Engineer: What is the target, and where does the binder sit?

Analyst: It is a bacterial DUF5615 domain-containing protein, possibly just one domain of it. The site spans helices, a strand and loops, mixing charged and hydrophobic side chains. Every structure and binding outcome here is computed, not measured.

Engineer: The target sequence is: MASMSDFIVYLDECLDSDKLIALLKREGWAVISPRDVGTLGRSDANHLEFCAQHGYSLLTADPDDFLALHRQWQAQGRKHSGILAVYAERDLSKNMSDHDIVQAIKKLLASGVPIADQFIVLNHWR

The starting design, a 65-residue minibinder, is: SIEEMLEIVQKGKITSTEIQVDTARKARDEGLSKEEDKENDRTADIAVKAWPALLKIQAELKKLL

Here is the predicted structure of the unmutated complex.
């Protein structure tokens, strides 16, 4: 209901591709690209701060750096609008495609699990 | 107390997240046998499925404050 219509996804720089953006937009979600908002080249901390300030859920393929930040924010009582993490697989044939990422987000949103203030491993939502 | 129960639920949420991270890191970093891979997936699935239950309990406890 309201949570699906309120979902705004911010792509980290390595996921900022025209193909993925188009797939995400096809689902009716607002998609924020660093290219479009002038945040390219900023630190991971700055990206997370920007997302929290604007209510954006951060989609990342660099999960360990954002996990470290998430833990720091939890210890400090700081809140964010969610981190959606994609882990590479040792077996490259199991890596999440752009389609897999979109499907995982769909399942997550349909589940009713709140995304706000959470570090979510999208690999497990496939 | 309700506060103590909320603390336990919060620890459960953190534990679930840590298990999800650990299983994803294992799949990234290690050469798992087919059997190990299945067990790793089962462990992750349990942690993910615990999330809705924990959040539901948290919401109900907060109503009692």
């Amino acid at each position: 209901m309201a949570s699906m219509s309120d979902f705004i996804v911010y792509l980290d720089e390595c996921l900022d591709s025209d193909k993925l953006i188009a797939l995400l937009k096809r689902e009716g979600w607002a998609v924020i690209s660093p290219r479009d908002v002038g945040t390219l080249g900023r630190s991971d901390a700055n990206h997370l701060e920007f997302c929290a300030q604007h209510g954006y859920s951060l989609l990342t393929a660099d999960p360990d750096d954002f996990l470290a930040l998430h833990r720091q924010w939890q210890a400090q009582g700081r809140k964010h609008s969610g981190i959606l993490a994609v882990y590479a697989e040792r077996d490259l044939s199991k890596n999440m495609s752009d389609h897999d990422i979109v499907q995982a987000i769909k399942k997550l949103l349909a589940s009713g699990v709140p995304i706000a203030d959470q570090f979510i491993v999208l690999n497990h939502w496939r | 107390s309700i506060e103590e129960m909320l603390e336990i639920v919060q620890k459960g949420k953190i534990t679930s997240t840590e298990i999800q991270v650990d299983t994803a890191r294992k799949a990234r970093d290690e050469g798992l046998s087919k059997e190990e891979d299945k067990e790793n997936d089962r462990t992750a699935d349990i942690a993910v499925k615990a999330w809705p239950a924990l959040l539901k309990i948290q919401a109900e406890l907060k109503k009692l404050l």

How do they meet?

Analyst: The binder's first helix forms salt bridges with the target's Asp64 and Arg71 and hydrogen bonds with its Arg90 and His124. The second helix pairs with the target's Lys94 and rests against Val113, Pro114, Gln118, His124 and Trp125.

Engineer: Take tyrosine in place of the binder's Arg28, which forms a salt bridge with the target's Asp64 and lies against Tyr87 and Ala88. How is the favourability of binding affected?

Analyst: It is predicted to fall sharply, and no reliable bound arrangement emerges. Tyrosine cannot supply the positive charge that Asp64 attracts, which may explain the loss.

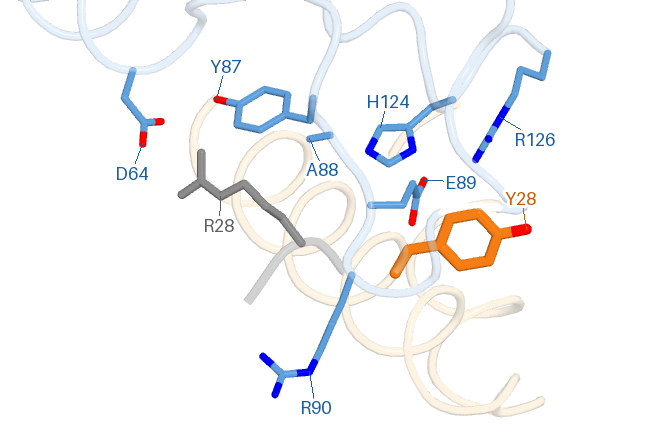
Tyrosine in place of Arg28, overlaid on the earlier pose near the target's Asp64, Tyr87 and Ala88, with the old side chain gray, the new one orange and target residues blue. Throughout, dashed lines are the polar contacts of just the one model drawn; the text goes by what most predictions agree on, which may be fewer bonds.

Engineer: The binder's Thr17 grazes the target's Phe119, and Thr23 hydrogen-bonds to its His124. Are isoleucine in place of Thr17 and alanine in place of Thr23 tolerated without loss of affinity?

Analyst: No, predicted affinity drops. Ile17 still only grazes Phe119, while Ala23 has no hydroxyl to offer His124. The binder's Gln20 also loses its backbone hydrogen bond to that histidine. Weaker anchoring there is a plausible cause, though the changes aren't separated.

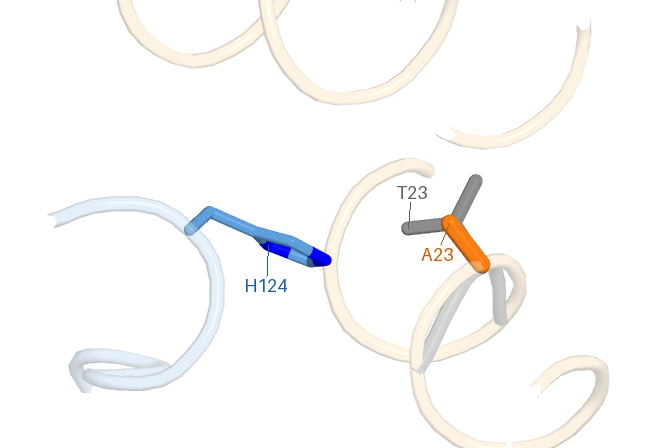
Alanine in place of Thr23, beside the target's His124.

Engineer: The binder's Gln20 rests on the target's Val121 and His124, with a backbone hydrogen bond to the latter, and Gly31, in the loop, brushes Arg90. With phenylalanine in place of Gln20 and aspartate in place of Gly31, how well does it bind?

Analyst: Probably far less well than before. The prediction settles on no dependable pose. The ring might crowd His124, or aspartate might disturb the loop.

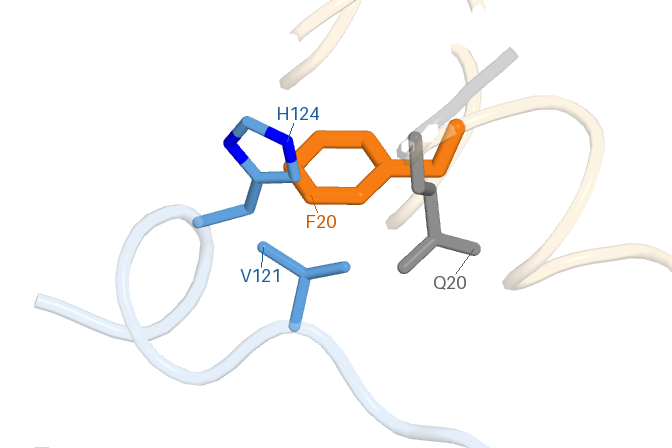
Phenylalanine in place of Gln20, overlaid on the earlier pose by the target's Val121 and His124.

Engineer: Does tyrosine in place of Gly31 alone, at that light contact with the target's Arg90, make a better binder?

Analyst: No, a much worse one is predicted, with no trustworthy placement. So faint a contact doesn't explain this; the change may alter the loop's shape.

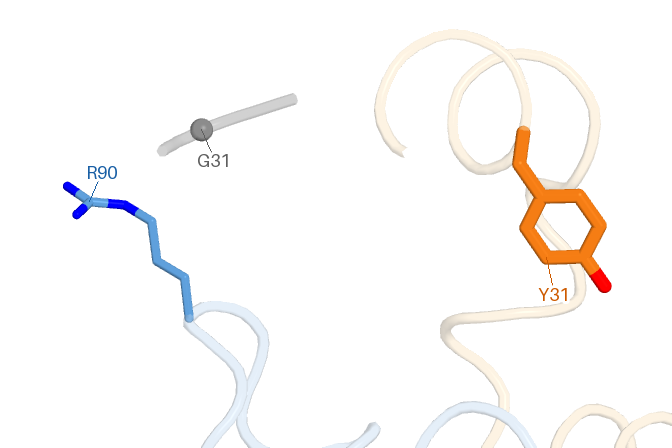
Tyrosine in place of Gly31, overlaid on the earlier pose near the target's Arg90.

Engineer: Consider glutamate in place of Gln20, against the target's Val121 and His124, with leucine in place of Glu30, which skims Arg90. True or false: this variant binds less tightly than the best design so far.

Analyst: True, far less tightly in the prediction, and its pose is uncertain. Glutamate keeps glutamine's shape but brings charge into a packed spot, which could be costly. Leucine may contribute too.

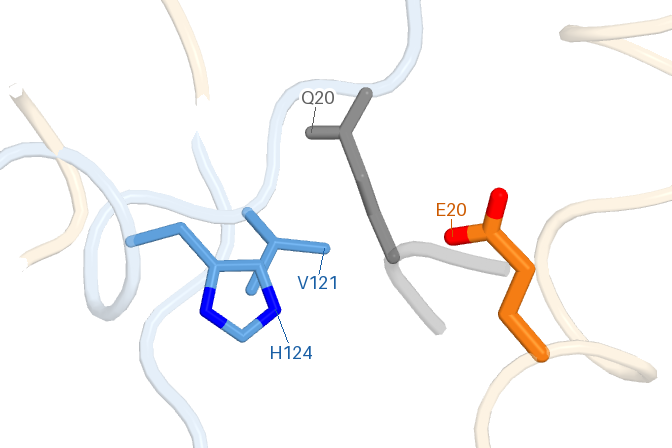
Glutamate in place of Gln20, overlaid on the earlier pose by the target's Val121 and His124.

Engineer: How does serine in place of Gly31, at the edge of the target's Arg90, affect the favourability of binding?

Analyst: The computed favourability goes down steeply, without a convincing pose. Serine is small, so bulk alone is an unlikely explanation. The loop's backbone preferences may matter more.

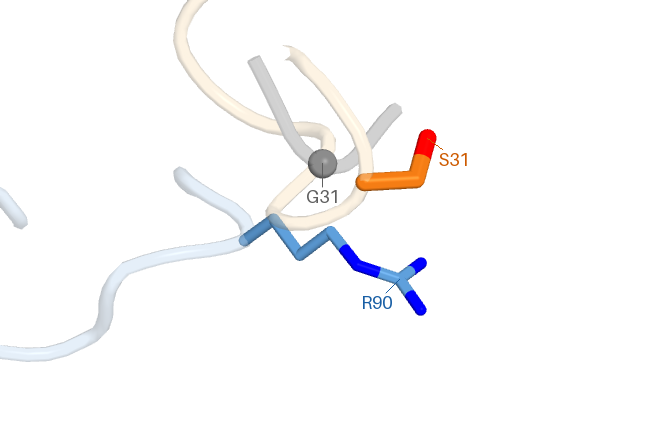
Serine in place of Gly31, overlaid on the earlier pose near the target's Arg90.

Engineer: The binder's Arg25 pairs with the target's Asp64 and leans on Tyr87, but sits near the like-charged Arg71. Is affinity preserved with lysine in place of Arg25, plus methionine in place of Thr23, the hydrogen-bond partner of His124?

Analyst: No, it is expected to fall. Lys25 loses Asp64 and Tyr87 yet stays near Arg71. Met23 hardly reaches His124, and the binder's Val48 also loses that contact. Both replacements of Thr23 accompany a decline, suggesting that its hydroxyl matters, though neither comes alone.

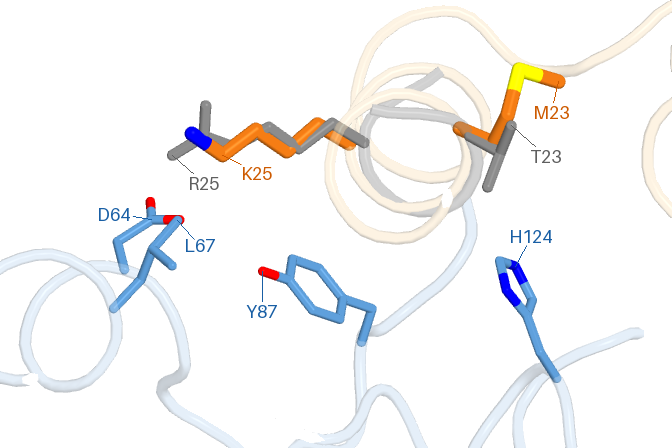
Lysine in place of Arg25 and methionine in place of Thr23, with the target's Asp64, Tyr87 and His124.

Engineer: After glutamate in place of Arg25, which pairs with the target's Asp64, and glutamate in place of Gly31, near its Arg90, how well does it bind?

Analyst: Probably much less well, with no credible pose. Glu25 could be repelled by Asp64, but the loop change might be enough by itself.

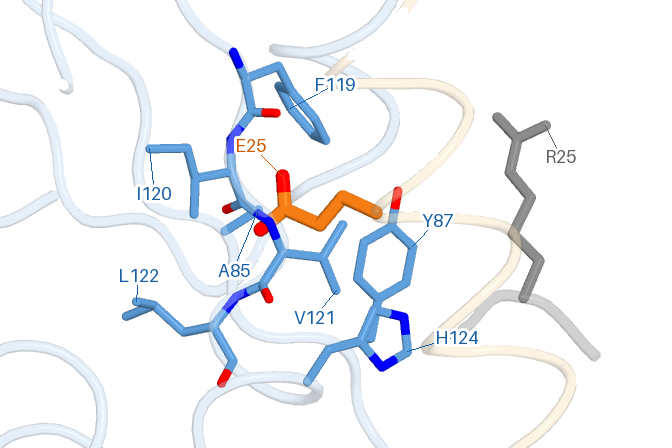
Glutamate in place of Arg25, overlaid on the earlier pose, with the target's Tyr87, Phe119 and His124.

Engineer: On the binder's second helix, Leu55 sits against the target's Val113 and Pro114. Does phenylalanine in place of Leu55 make it a better binder?

Analyst: Yes, it is predicted to. Phe55 keeps those contacts and reaches the target's Gln118, while the binder's Trp51 trades Gln118 for Val113. The broader ring probably covers this largely hydrophobic patch more fully. This becomes the best design so far, and Phe55 carries forward.

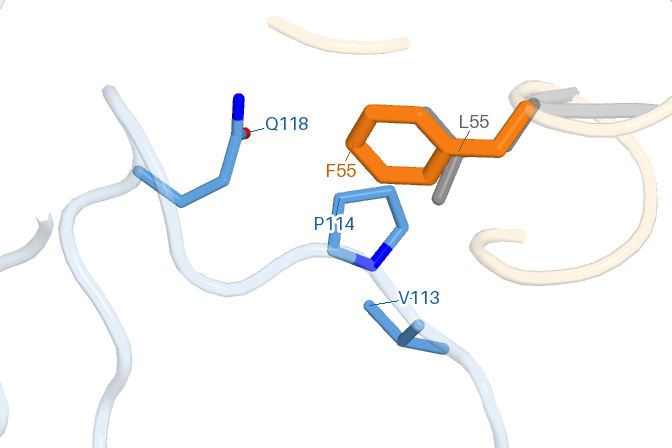
Phenylalanine in place of Leu55, against the target's Val113, Pro114 and Gln118.

Engineer: Take leucine in place of Arg25 and histidine in place of Arg28, where both arginines pair with the target's Asp64 and touch Tyr87. True or false: binding is weaker than in the best design so far.

Analyst: True, modelled binding is far weaker. Leu25 keeps Tyr87, and His28 rests on the target's Ala88 and hydrogen-bonds to its backbone. Neither pairs with Asp64, and the new bond apparently cannot compensate.

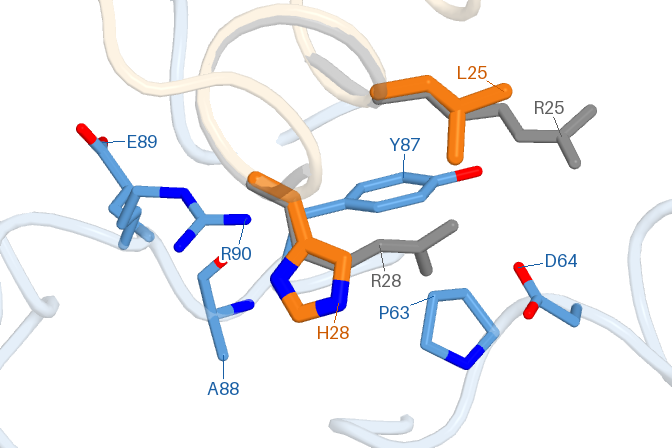
Leucine in place of Arg25 and histidine in place of Arg28, near the target's Asp64, Tyr87 and Ala88.

Engineer: How is the favourability of binding affected by just methionine in place of Arg25, between the target's Asp64, Arg71 and Tyr87?

Analyst: It is essentially unaffected in the prediction. Met25 keeps the Tyr87 contact, and losing the salt bridge may be offset by removing the repulsion from Arg71. This salt bridge seems dispensable while the binder's Arg28 remains. The best design so far retains Arg25.

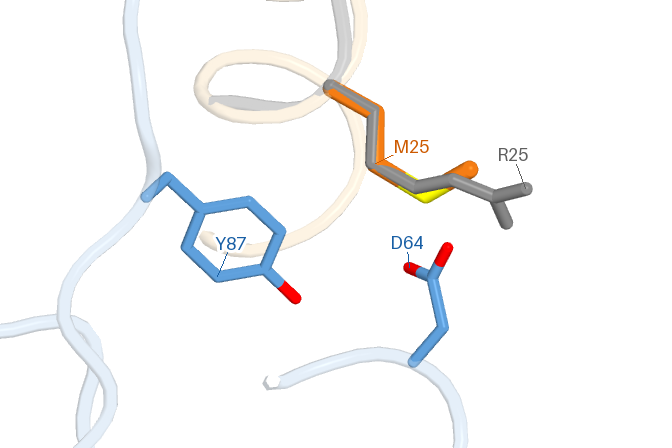
Methionine in place of Arg25, with the target's Asp64 and Tyr87.

Engineer: Are valine in place of Arg25 and histidine in place of Arg28, the partners of the target's Asp64, tolerated without loss of affinity?

Analyst: No, much of the predicted affinity is lost. Val25 scarcely reaches the target's Tyr87, and His28 only rests on Ala88. Leaving Asp64 without an arginine is again the likely cost.

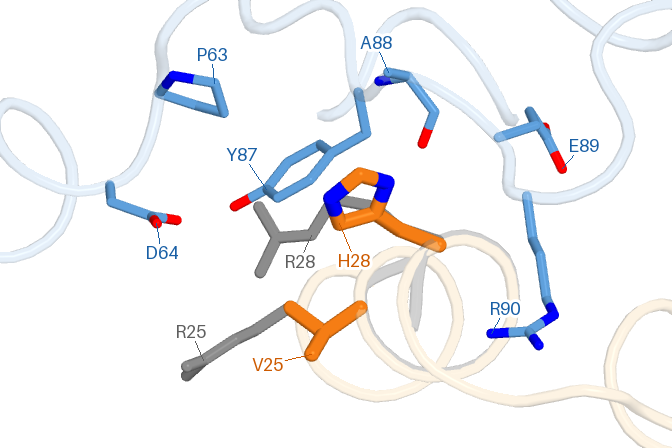
Valine in place of Arg25 and histidine in place of Arg28, near the target's Asp64, Tyr87 and Ala88.

Engineer: The binder's Gly31 brushes the target's Arg90, and Pro52 touches its Val113. With proline in place of Gly31 and isoleucine in place of Pro52, how well does it bind?

Analyst: Probably better than before. Pro31 settles against Arg90, and Ile52 touches both Val113 and Trp125. The binder's Trp51 regains Gln118, although Asp29 loses its backbone hydrogen bond to Arg90 and Phe55 leaves Val113.

Unlike the other replacements for Gly31, proline locks the backbone, perhaps in a suitable turn. Isoleucine adds hydrophobic surface and may steady the helix. Neither can take sole credit, and both carry forward in the new best design so far.

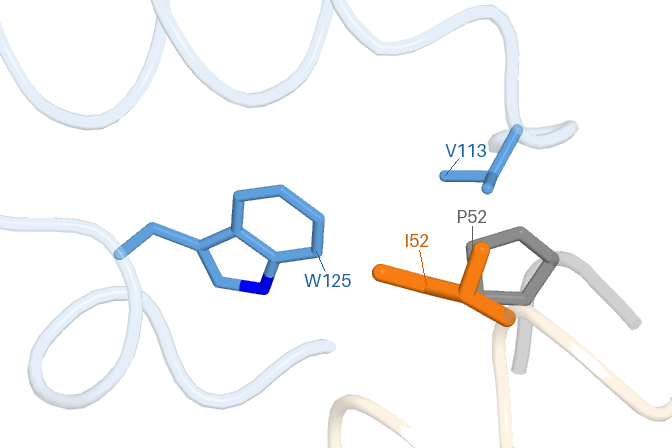
Isoleucine in place of Pro52, against the target's Val113 and Trp125.

Engineer: Here both binder arginines pair with the target's Asp64, and Arg28 also touches Tyr87 and Ala88. Do phenylalanine in place of Arg25 and isoleucine in place of Arg28 make a better binder?

Analyst: No, the prediction is for a far worse one. Phe25 lies against Asp64 and Ile28 against Tyr87. A hydrophobic ring beside an unpaired carboxylate is probably a poor exchange for charge pairing.

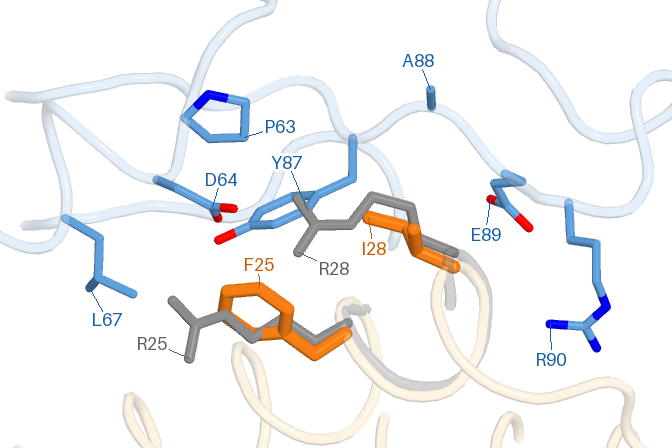
Phenylalanine in place of Arg25 and isoleucine in place of Arg28, near the target's Asp64, Tyr87 and Ala88.

Engineer: The binder's Ala27 hydrogen-bonds to the target's Arg90, backbone to backbone, and Glu30 skims the same residue. True or false: with serine in place of Ala27 and glycine in place of Glu30, it binds less tightly than the best design so far.

Analyst: False; predicted binding is roughly equal. Ser27 keeps the backbone bond and adds a hydrogen bond to the target's Glu89, while Gly30 remains peripheral. The new bond may gain little over bonding to water. Neither change is kept.

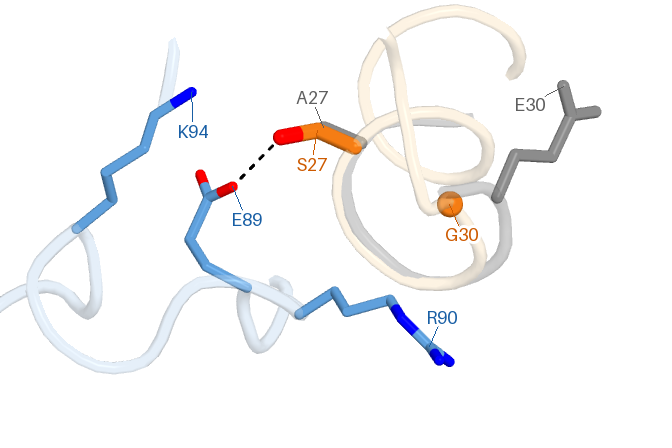
Serine in place of Ala27 and glycine in place of Glu30, near the target's Glu89, Arg90 and Lys94.

Engineer: Consider tryptophan in place of Ala27, backbone-bonded to the target's Arg90, and isoleucine in place of Val48, which rests on its His124 and Trp125. How is the favourability of binding affected?

Analyst: It is expected to stay about the same. Trp27 retains the backbone bond and reaches His124, while Ile48 keeps His124 but loses Trp125. The binder's Phe55 regains Val113. Gains and losses may cancel, and neither change is kept.

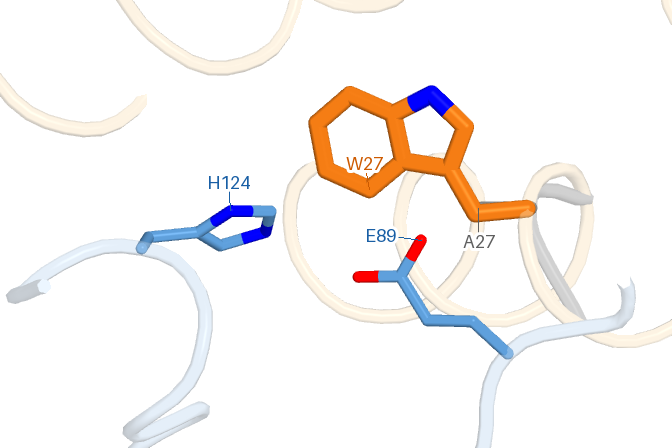
Tryptophan in place of Ala27, with the target's Glu89 and His124.

Engineer: Which design is best overall?

Analyst: The one with Pro31, Ile52 and Phe55, predicted to bind far better than the start, with a confidently modelled interface. Its sequence is: SIEEMLEIVQKGKITSTEIQVDTARKARDEPLSKEEDKENDRTADIAVKAWIALFKIQAELKKLL

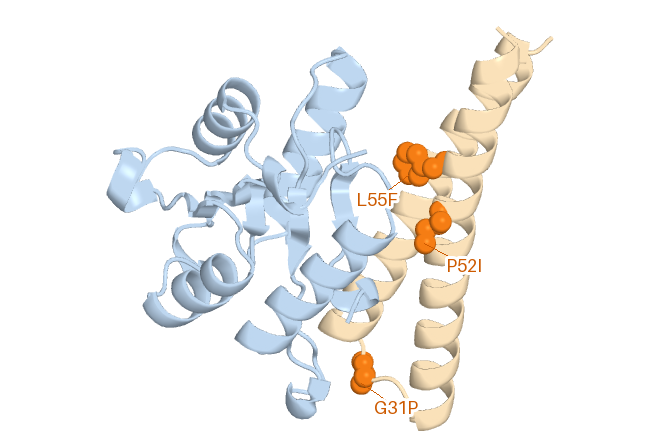
The final complex, with the target pale blue, the binder pale orange and the side chains that differ from the start as orange spheres.

Engineer: What does this target want from a binder?

Analyst: The predictions favor arginine at binder position 28, facing the target's Asp64; every variant replacing it fares far worse. They also favor keeping Gln20 and Thr23 against the target's His124, though that evidence comes from paired changes. The binder's Glu18 and Asp37 pair with Arg71 and Lys94, and Val21 covers Leu67 and Phe119, but these go untested.

On the second helix, they favor large hydrophobic side chains: Phe55 and, less certainly, Ile52, alongside Trp51, over the target's Val113, Pro114, Gln118 and Trp125. Binder position 25 accepts methionine, and position 27, which bonds through its backbone, appears permissive. At loop position 31, they favor proline or glycine and argue against tyrosine, serine and possibly acidic residues. They also warn against trading the charge pairing with Asp64 for hydrophobic contact alone.